The target is a tetratricopeptide repeat protein from Bacilli.

Target sequence: MFKGLFKKRNSHVPKKEENQTPETKPARDPEELKQELHHLQQQLRQAEDGDKITILNNLGQIYQELGDADQAIQYFEKSLAEKEQFGSAYNGLLFLYDRKRQEAARAKNDDEIQKWVSKMDRLVDMSKRVMRSSLS

Starting antibody Fv, numbered sequentially along each chain: VH: QVQLKESGPDLVQPSQTLSLTCTVSGFSLTDYSIHWVRQPPGKGLEWVGTLMILGLPFYNSALKSRLSISRDTSKNQVFLKLSSLETEDTAMYYCTRVDQRPNGSWLDDYWGQGTSVTVSS VL: DIQMTQTTSSLSASLGDRVTFSCRASQDIENYLNWYQQKPDGTVKLLIFYASNLYSGVPSRFSGSGSGTDYSLTIANLEQEDFATYFCQQLFIPLATFGSGTKLEIK

Here is the predicted structure of the unmutated complex.
């Protein structure tokens, strides 16, 4: 399984956390994000089945931009609970779970590392199910 | 300084098994996924398979029955094995580092120089 | 599977020109679209990711645009090093696919 996923050496921590700043658009204004968040939450209460996944994905994205990884994960997980499929929820969860795993490794918290590795493993298993069903 | 280097035989016969190695440096295989990509002479790029950061492979459906991708993280090596070779498997073979950005996007940000493989009787 | 179509196999242009490359996906790929440059010696480099994001170290004369199924790469003020083959790639699903490539040739 993933027993050897990280090392406890301080000077040899993997360099992934030193990712270069991407050359992307500036982050959106937090106040604009909070207004959009409120709007989406209202839409979710009123959503019919056909629109719910899109609203959940947008909520996950907004929370990620606000830096609230826990809420972003929850909304992306709700999206995949509605329907197992590729897209922004799947891709967002892979990123967020890996970041959580890296944070746990830096904190040397073995229980948290195993938690996030298990979530990543289950997400990859889901992707295999999605690919098999698309062949039918 | 991130580097990937493909190695293996340059000439193999039909029905044999191709064995390629991607040796990496400047990053850990536990932190990045790896793609194998090939390019037949005069043609475009074709994804062969992926080895995810947890060591789980995904394969191109056209190759899946003949393909195995694995790694040895302690040696910084990723392996490609393609069995039952055909002349159509003649190509330049690349390995790439795959990264993910905060918006969820995936990208092949570093490529090896490639290794040429000819499948000929 | 998601098919990526680059209908133009080659383009001719002169130094200083502005050129645009097109790429179409067989379904909505939600901007999970990358652009790569392959030089004649086989060297491949990432230019653009997520449809419009310029990769670190890539000159600002490169830009990407598009959404849904239709995407474009634009090079302004062509330089000698820009004569190469350009590939689009989707990574909306983990089964990556590339377009067939468009070769940019000197006129």
């Amino acid at each position: 399984m993933f027993k050897g996923l990280f090392k406890k050496r301080n000077s040899h921590v993997p360099k992934k956390e030193e990712n270069q700043t991407p050359e992307t658009k500036p982050a959106r204004d937090p106040e604009e994000l909070k207004q959009e968040l409120h709007h989406l939450q209202q839409q979710l209460r009123q959503a019919e089945d056909g629109d719910k996944i899109t609203i959940l994905n947008n909520l996950g994205q907004i929370y990620q931009e606000l830096g609230d990884a826990d809420q972003a994960i929850q909304y992306f997980e709700k999206s995949l609970a509605e329907k197992e499929q590729f897209g922004s929820a799947y891709n967002g969860l892979l990123f967020l779970y890996d970041r959580k795993r890296q944070e746990a490794a830096r904190a040397k918290n073995d229980d948290e590392i195993q938690k996030w590795v298990s979530k990543m493993d289950r997400l990859v298993d889901m992707s295999k199910r999605v690919m098999r069903s698309s062949l039918s | 300084q991130v580097q990937l280097k493909e190695s293996g035989p340059d000439l193999v016969q039909p029905s044999q098994t191709l064995s390629l190695t991607c040796t990496v440096s400047g990053f850990s295989l536990t932190d990045y996924s790896i793609h194998w990509v090939r390019q037949p002479p005069g043609k475009g790029l074709e994804w062969v398979g992926t080895l995810m950061i947890l060591g789980l492979p995904f394969y191109n459906s056209a190759l899946k029955s003949r393909l195995s991708i694995s790694r040895d993280t302690s040696k910084n090596q990723v392996f490609l094995k393609l069995s039952s070779l055909e002349t159509e498997d003649t190509a330049m073979y690349y390995c790439t580092r795959v990264d993910q950005r905060p918006n969820g996007s995936w990208l092949d940000d570093y490529w090896g120089q490639g290794t040429s493989v000819t499948v000929s009787s | 599977d998601i098919q990526m179509t680059q209908t133009t196999s080659s383009l001719s242009a002169s130094l200083g020109d502005r050129v645009t490359f097109s790429c179409r996906a067989s379904q909505d790929i939600e901007n999970y679209l990358n652009w790569y440059q392959q030089k004649p010696d086989g060297t491949v480099k990432l230019l653009i990711f997520y449809a419009s994001n310029l990769y670190s170290g890539v000159p600002s004369r490169f830009s990407g645009s598009g959404s849904g199924t239709d995407y474009s790469l634009t090079i302004a003020n062509l330089e000698q090093e820009d004569f190469a083959t350009y590939f689009c790639q989707q990574l909306f699903i983990p089964l990556a696919t590339f377009g067939s490539g468009t070769k940019l040739e000197i006129k």

Nothing here is measured in a lab: every structure is computed, and every effect is judged from a model's prediction of the interface.

## Round 1: CDR-H1 and CDR-L1

VH Thr30Tyr/Asp31Tyr/VL Tyr32Asn is a probable impairment. The new VH tyrosines add contact: Tyr30 meets target Pro14, while Tyr31 lies along target Val13 to Lys16, reaches Gln102 and hydrogen-bonds to the Pro14 backbone. VL Asn32, however, loses the ring's contact with target Asn91. Extra contact does not guarantee a better design, though no single substitution can be blamed.

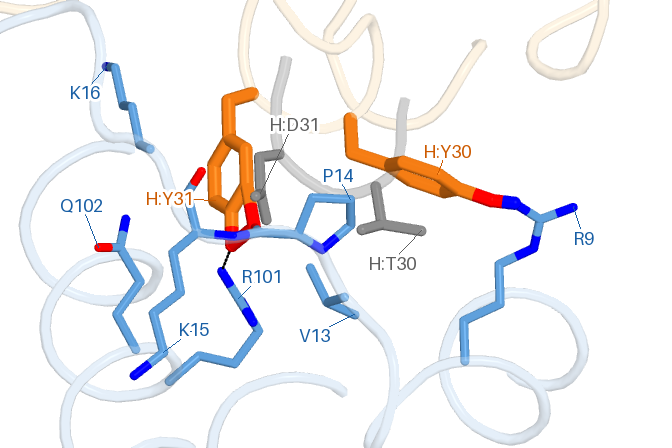
VH Asp31Tyr/Thr30Tyr near target Val13 to Lys16 and Gln102, with old side chains gray, new ones orange and target residues blue. The close-ups each come from a single predicted structure, whose polar contacts are dashed; the text counts only contacts that most of the models share.

## Round 2: Both CDR3 loops

Once VH Gln100Leu/Trp106Phe/VL Phe92Tyr is made, the predicted interaction is preserved at about the baseline level. VH Gln100 hydrogen-bonds to the backbone of target Asn91 and Phe95, and VH Trp106 to Asn91. Their replacements cannot, but Leu100 rests against target Leu94 and Phe95, and Phe106 against Asn91 and Leu94. VL Tyr92 still meets target Gly87. This packing, with a new bond from the VH Gly104 backbone to target Asn91, may compensate. The baseline stays.

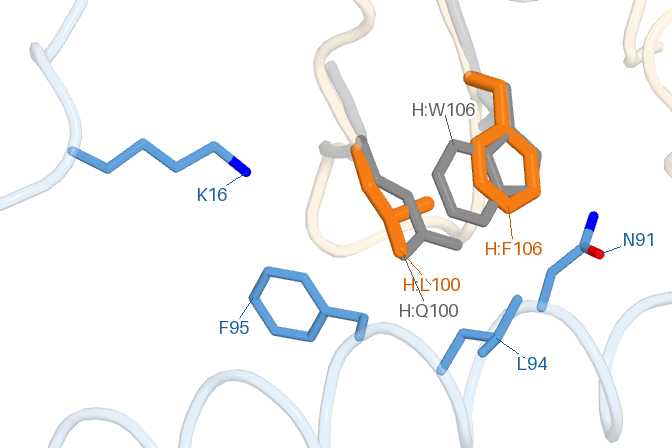
VH Gln100Leu/Trp106Phe beside target Asn91, Leu94 and Phe95.

## Round 3: CDR-H3 and CDR-L2

The VH Asp99Tyr/Arg101Tyr/VL Ser56Ala variant is expected to lose affinity. VH Asp99 forms a salt bridge with target Lys16, which neutral Tyr99 replaces with no lasting contact. VH Tyr101 only grazes the target, and VL Ala56 picks up target Pro22. The binder also shifts, breaking the bond from VH Trp106 to target Asn91. These polar losses plausibly outweigh the gain.

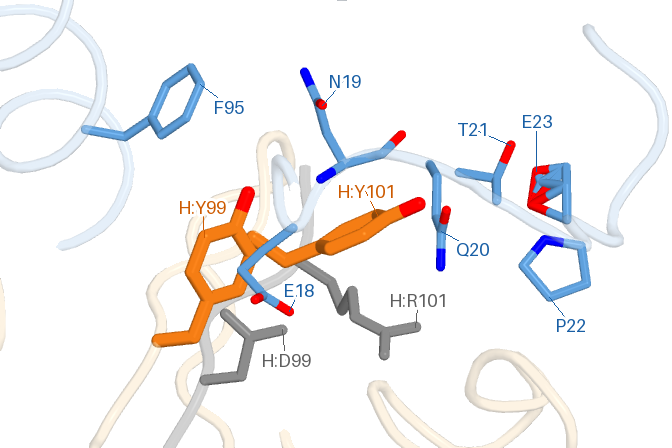
VH Arg101Tyr/Asp99Tyr near target Glu18 to Glu23 and Phe95.

## Round 4: CDR-H2, CDR-H3 and CDR-L1

Applied to the baseline, VH Phe58Trp/Gly104Ser/VL Tyr32Asp strongly disfavors predicted binding. In the baseline, VH Phe58 lies against target Val124, Ser127 and Met131, while VH Gly104 and VL Tyr32 sit by target Asn91. The variant cannot be placed reliably, so its contacts are unknown. Added bulk, lost glycine flexibility and a charge replacing a ring are all possible causes.

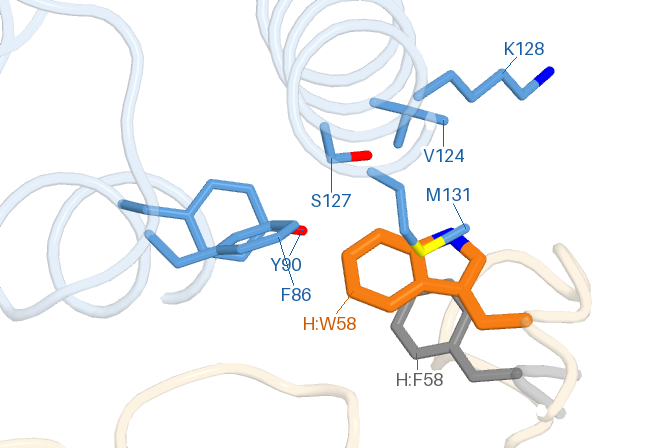
VH Phe58Trp with target Phe86, Val124, Ser127 and Met131.

## Round 5: VL position 91

Under VL Leu91Ser, predicted affinity moves downward. Either side chain only brushes target Asn91, yet the binder shifts and VH Trp106 loses its hold on target Asn91 and Leu94. VL Phe92 gains target Phe86, apparently too little to compensate. The leucine in CDR-L3 may work indirectly, supporting the loops that do the binding.

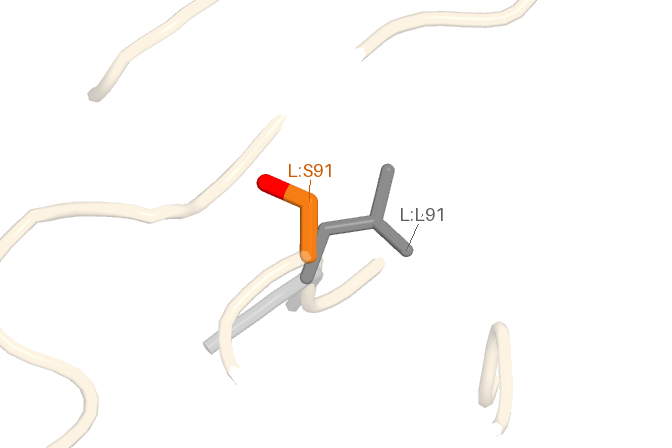
VL Leu91Ser, with no target residue near enough to be drawn.

## Round 6: VL position 54

VL Leu54Ile is a probable wash. Both isomers make only glancing contact with target Glu23 from CDR-L2. A conservative change at the rim seems to matter little, and the baseline stays.

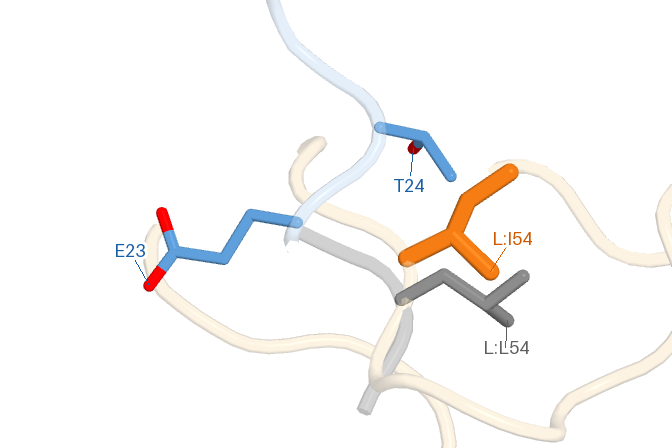
VL Leu54Ile near target Glu23 and Thr24.

## Round 7: CDR-H2 and CDR-L3

Once VH Leu54Phe/VL Leu91Ser/Leu95Ile is made, the modelled interaction is undermined. VH Phe54 keeps target Met120 and adds Val117, and VL Ile95 keeps target Met131. Nearby, VH Ile53 leaves target Met120 and VH Phe58 leaves Val124. VL Ser91, still scarcely in contact, is unfavorable on its own, so this result says little about its companions.

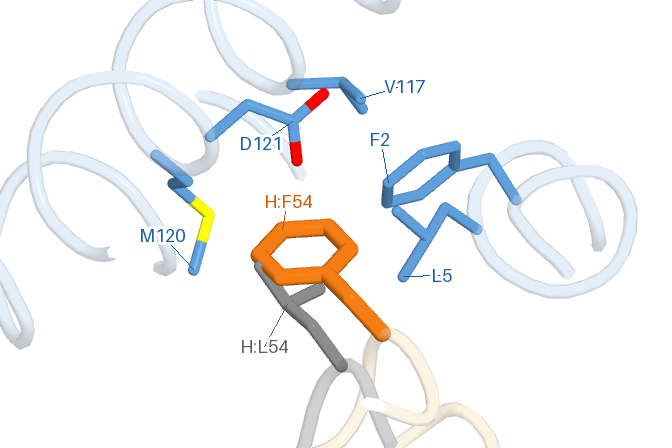
VH Leu54Phe with target Val117, Met120 and Asp121.

## Round 8: CDR-H3, CDR-L1 and CDR-L2

The VH Gln100Gly/VL Tyr32Phe/Ser56Met variant is predicted to keep roughly the baseline's affinity. VH Gly100 gives up the glutamine's hydrogen bonds, and VH Trp106 trades its bond to target Asn91 for packing against Asn91 and Phe95. VL Phe32 moves from target Asn91 to Ser88, VL Met56 settles on target Glu23, and VL Gly57 forms a backbone bond with target Thr21. Gains and losses appear to cancel, and nothing is carried forward.

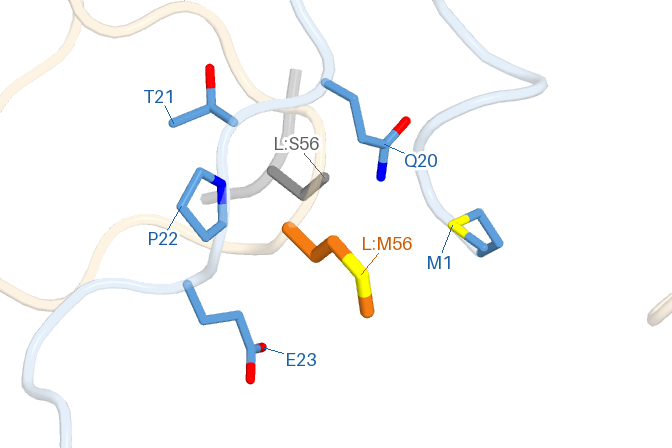
VL Ser56Met beside target Gln20 to Glu23.

## Round 9: VH position 100

Applied to the baseline, VH Gln100Thr sharply disfavors predicted binding. Threonine is polar but short and branched. It makes neither of the glutamine's bonds to the backbone of target Asn91 and Phe95, and VH Trp106 loses its bond to Asn91 too. Leucine and glycine are tolerated here in rounds 2 and 8, but alongside other substitutions and new contacts. The inference is that losing Gln100 is costly unless something compensates.

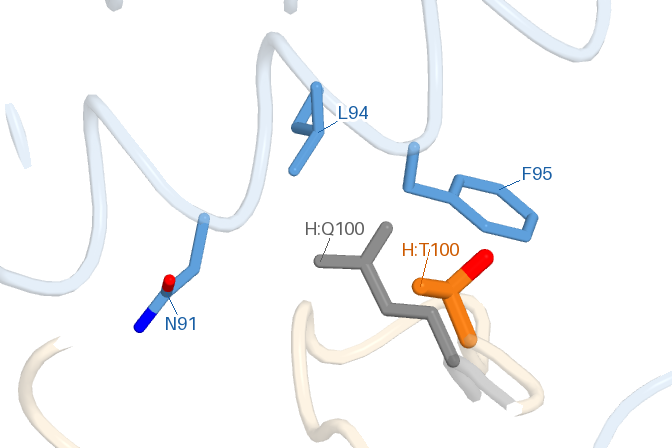
VH Gln100Thr beside target Asn91, Leu94 and Phe95.

## Round 10: VL position 95

Under VL Leu95Tyr, predicted affinity hardly moves. Tyrosine contacts target Met131 just as leucine does. This CDR-L3 site seems to accept a larger side chain without rewarding it, so leucine stays.

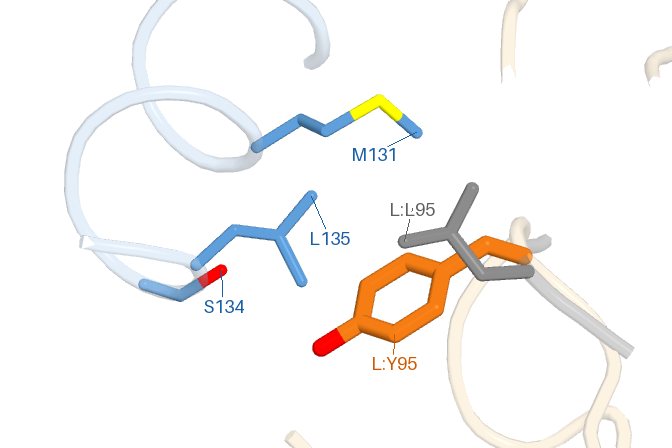
VL Leu95Tyr near target Met131, Ser134 and Leu135.

## Round 11: VL position 91

VL Leu91Pro is a probable impairment, and a large one. Leucine has little direct contact to lose, yet with proline no dependable binding arrangement emerges. Proline restricts the backbone and removes its amide hydrogen, which could distort CDR-L3. Like serine, it points to a structural role for the leucine.

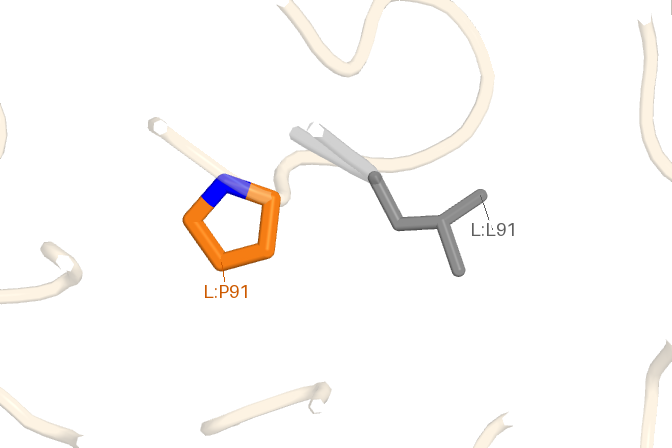
VL Leu91Pro, with no target residue within drawing range.

## Round 12: VH position 53

Once VH Ile53Trp is made, the predicted interaction is strengthened. Isoleucine touches target Asp98 and Met120, whereas tryptophan keeps only Asp98. As the binder resettles, VH Phe58 exchanges target Val124 for Phe86, and VL Glu30 gains a hydrogen bond to target Ser88. The benefit may therefore come from how the large ring in CDR-H2 reseats the whole interface. This variant becomes the baseline.

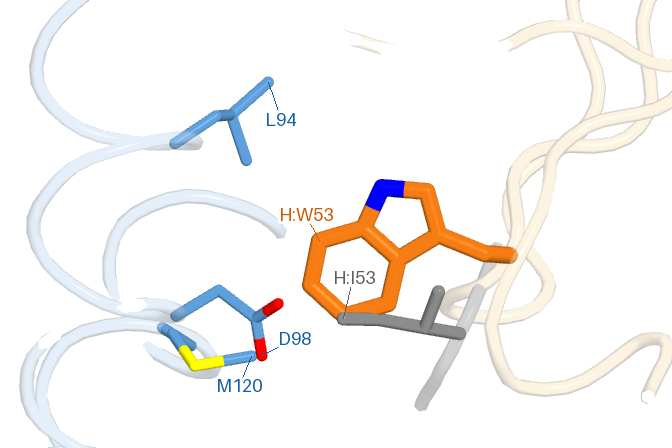
VH Ile53Trp with target Leu94, Asp98 and Met120.

## Round 13: VL position 91

The VL Leu91Ser variant of the new baseline is expected to lose affinity. The position again only skims target Asn91. This time VL Ser52 loses a hydrogen bond to target Lys25, while VH Phe58 gains target Ser127. The same outcome with different contact changes suggests that the leucine supports the binding site generally.

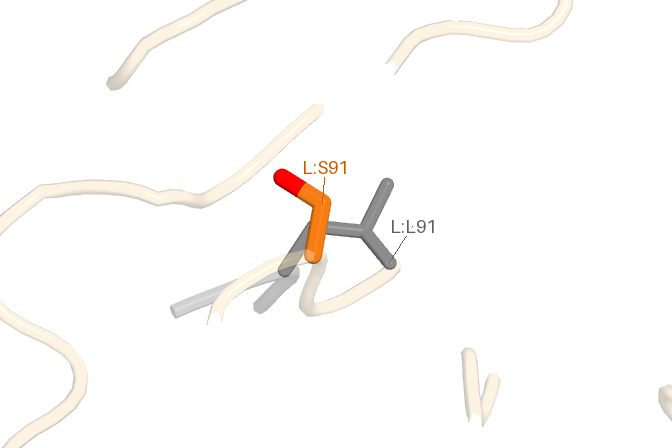
VL Leu91Ser, with no target residue close enough to appear.

## Round 14: CDR-H3 and CDR-L2

Applied to the baseline, VH Gln100Ala/VL Ser52Thr/Leu54Met heavily disfavors predicted binding. VH Ala100 cannot make the glutamine's bonds to the target backbone, and VH Trp106 again releases target Asn91. VL Thr52 drops the bond to target Lys25, and VL Met54 remains peripheral. Packing gained elsewhere is partly offset by packing lost. The resemblance to round 9 implicates VH position 100, though it is not isolated here.

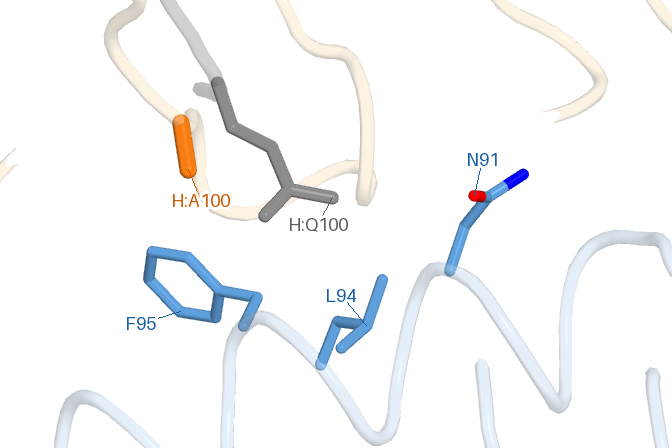
VH Gln100Ala beside target Asn91, Leu94 and Phe95.

## Round 15: CDR-H2, CDR-H3 and CDR-L1

Under VH Leu54Phe/Arg101Tyr/VL Tyr32Phe, predicted affinity moves upward. VH Phe54 keeps target Val124 and exchanges Met120 for Leu94, a nonpolar setting suited to its ring. VH Tyr101 gives up the arginine's salt bridge with target Glu23 and rests on Thr21. VL Phe32 retains target Ser88 and Asn91.

Elsewhere, the VL Ser52 bond to target Lys25 disappears, but the VH Asn103 backbone bonds to target Gln61, and VL Tyr50 to target Glu65. Each substitution has appeared earlier in an unfavorable or neutral combination, so context seems to matter and the credit belongs to the set. All three are kept.

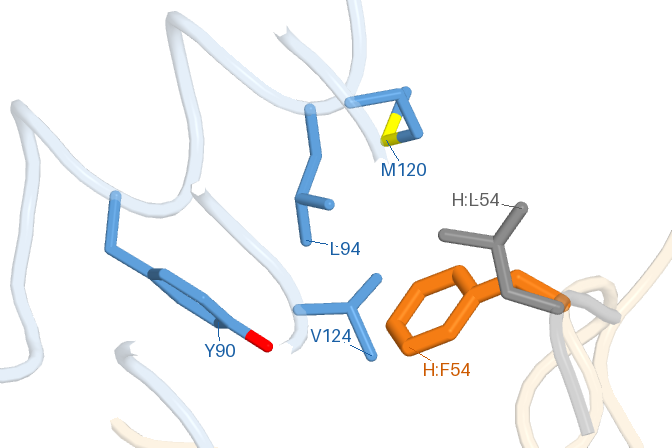
VH Leu54Phe among target Tyr90, Leu94, Met120 and Val124.

## The resulting design

The best design carries VH Ile53Trp/Leu54Phe/Arg101Tyr/VL Tyr32Phe. It is predicted to bind far better than the starting antibody, with a confidently modelled interface.

Final sequence: VH: QVQLKESGPDLVQPSQTLSLTCTVSGFSLTDYSIHWVRQPPGKGLEWVGTLMWFGLPFYNSALKSRLSISRDTSKNQVFLKLSSLETEDTAMYYCTRVDQYPNGSWLDDYWGQGTSVTVSS VL: DIQMTQTTSSLSASLGDRVTFSCRASQDIENFLNWYQQKPDGTVKLLIFYASNLYSGVPSRFSGSGSGTDYSLTIANLEQEDFATYFCQQLFIPLATFGSGTKLEIK

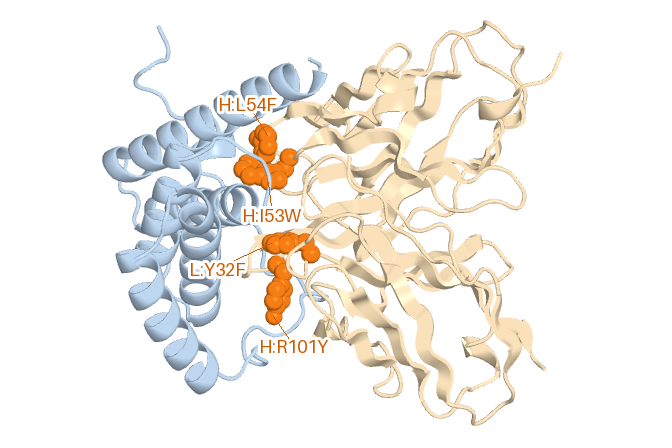
The final complex, with the target pale blue, the binder pale orange and side chains that differ from the start as orange spheres.

## What the predictions favor

The predictions favor hydrogen bonds surrounded by nonpolar packing at target Asn91, Leu94 and Phe95. VH Gln100 offers a long polar side chain that reaches the target backbone, and VH Trp106 both bonds to Asn91 and covers Leu94. Further bonds join the CDR-H3 backbone and VL Tyr50 to target Gln61, Gln64 and Glu65, and VL Glu30 to target Ser88.

Around this center, they favor aromatic and other nonpolar side chains. VH Trp53, the only substitution shown to help alone, finally meets target Arg9, Asp98 and Met120. VH Phe54 covers target Leu94 and Val124, and VH Phe58 covers Phe86 and Met131. VL Phe32, Phe92, Ile93 and Pro94 lie along target Phe86 to Asn91.

They disfavor shortening VH Gln100 without compensation, and replacing VL Leu91 with serine or proline despite its slight contact. Asparagine or aspartate at VL 32, tryptophan at VH 58 and tyrosine at VH 99 are suspect, though each appears only in combination. Extra contact with the target's N-terminal stretch does not reliably improve predicted binding.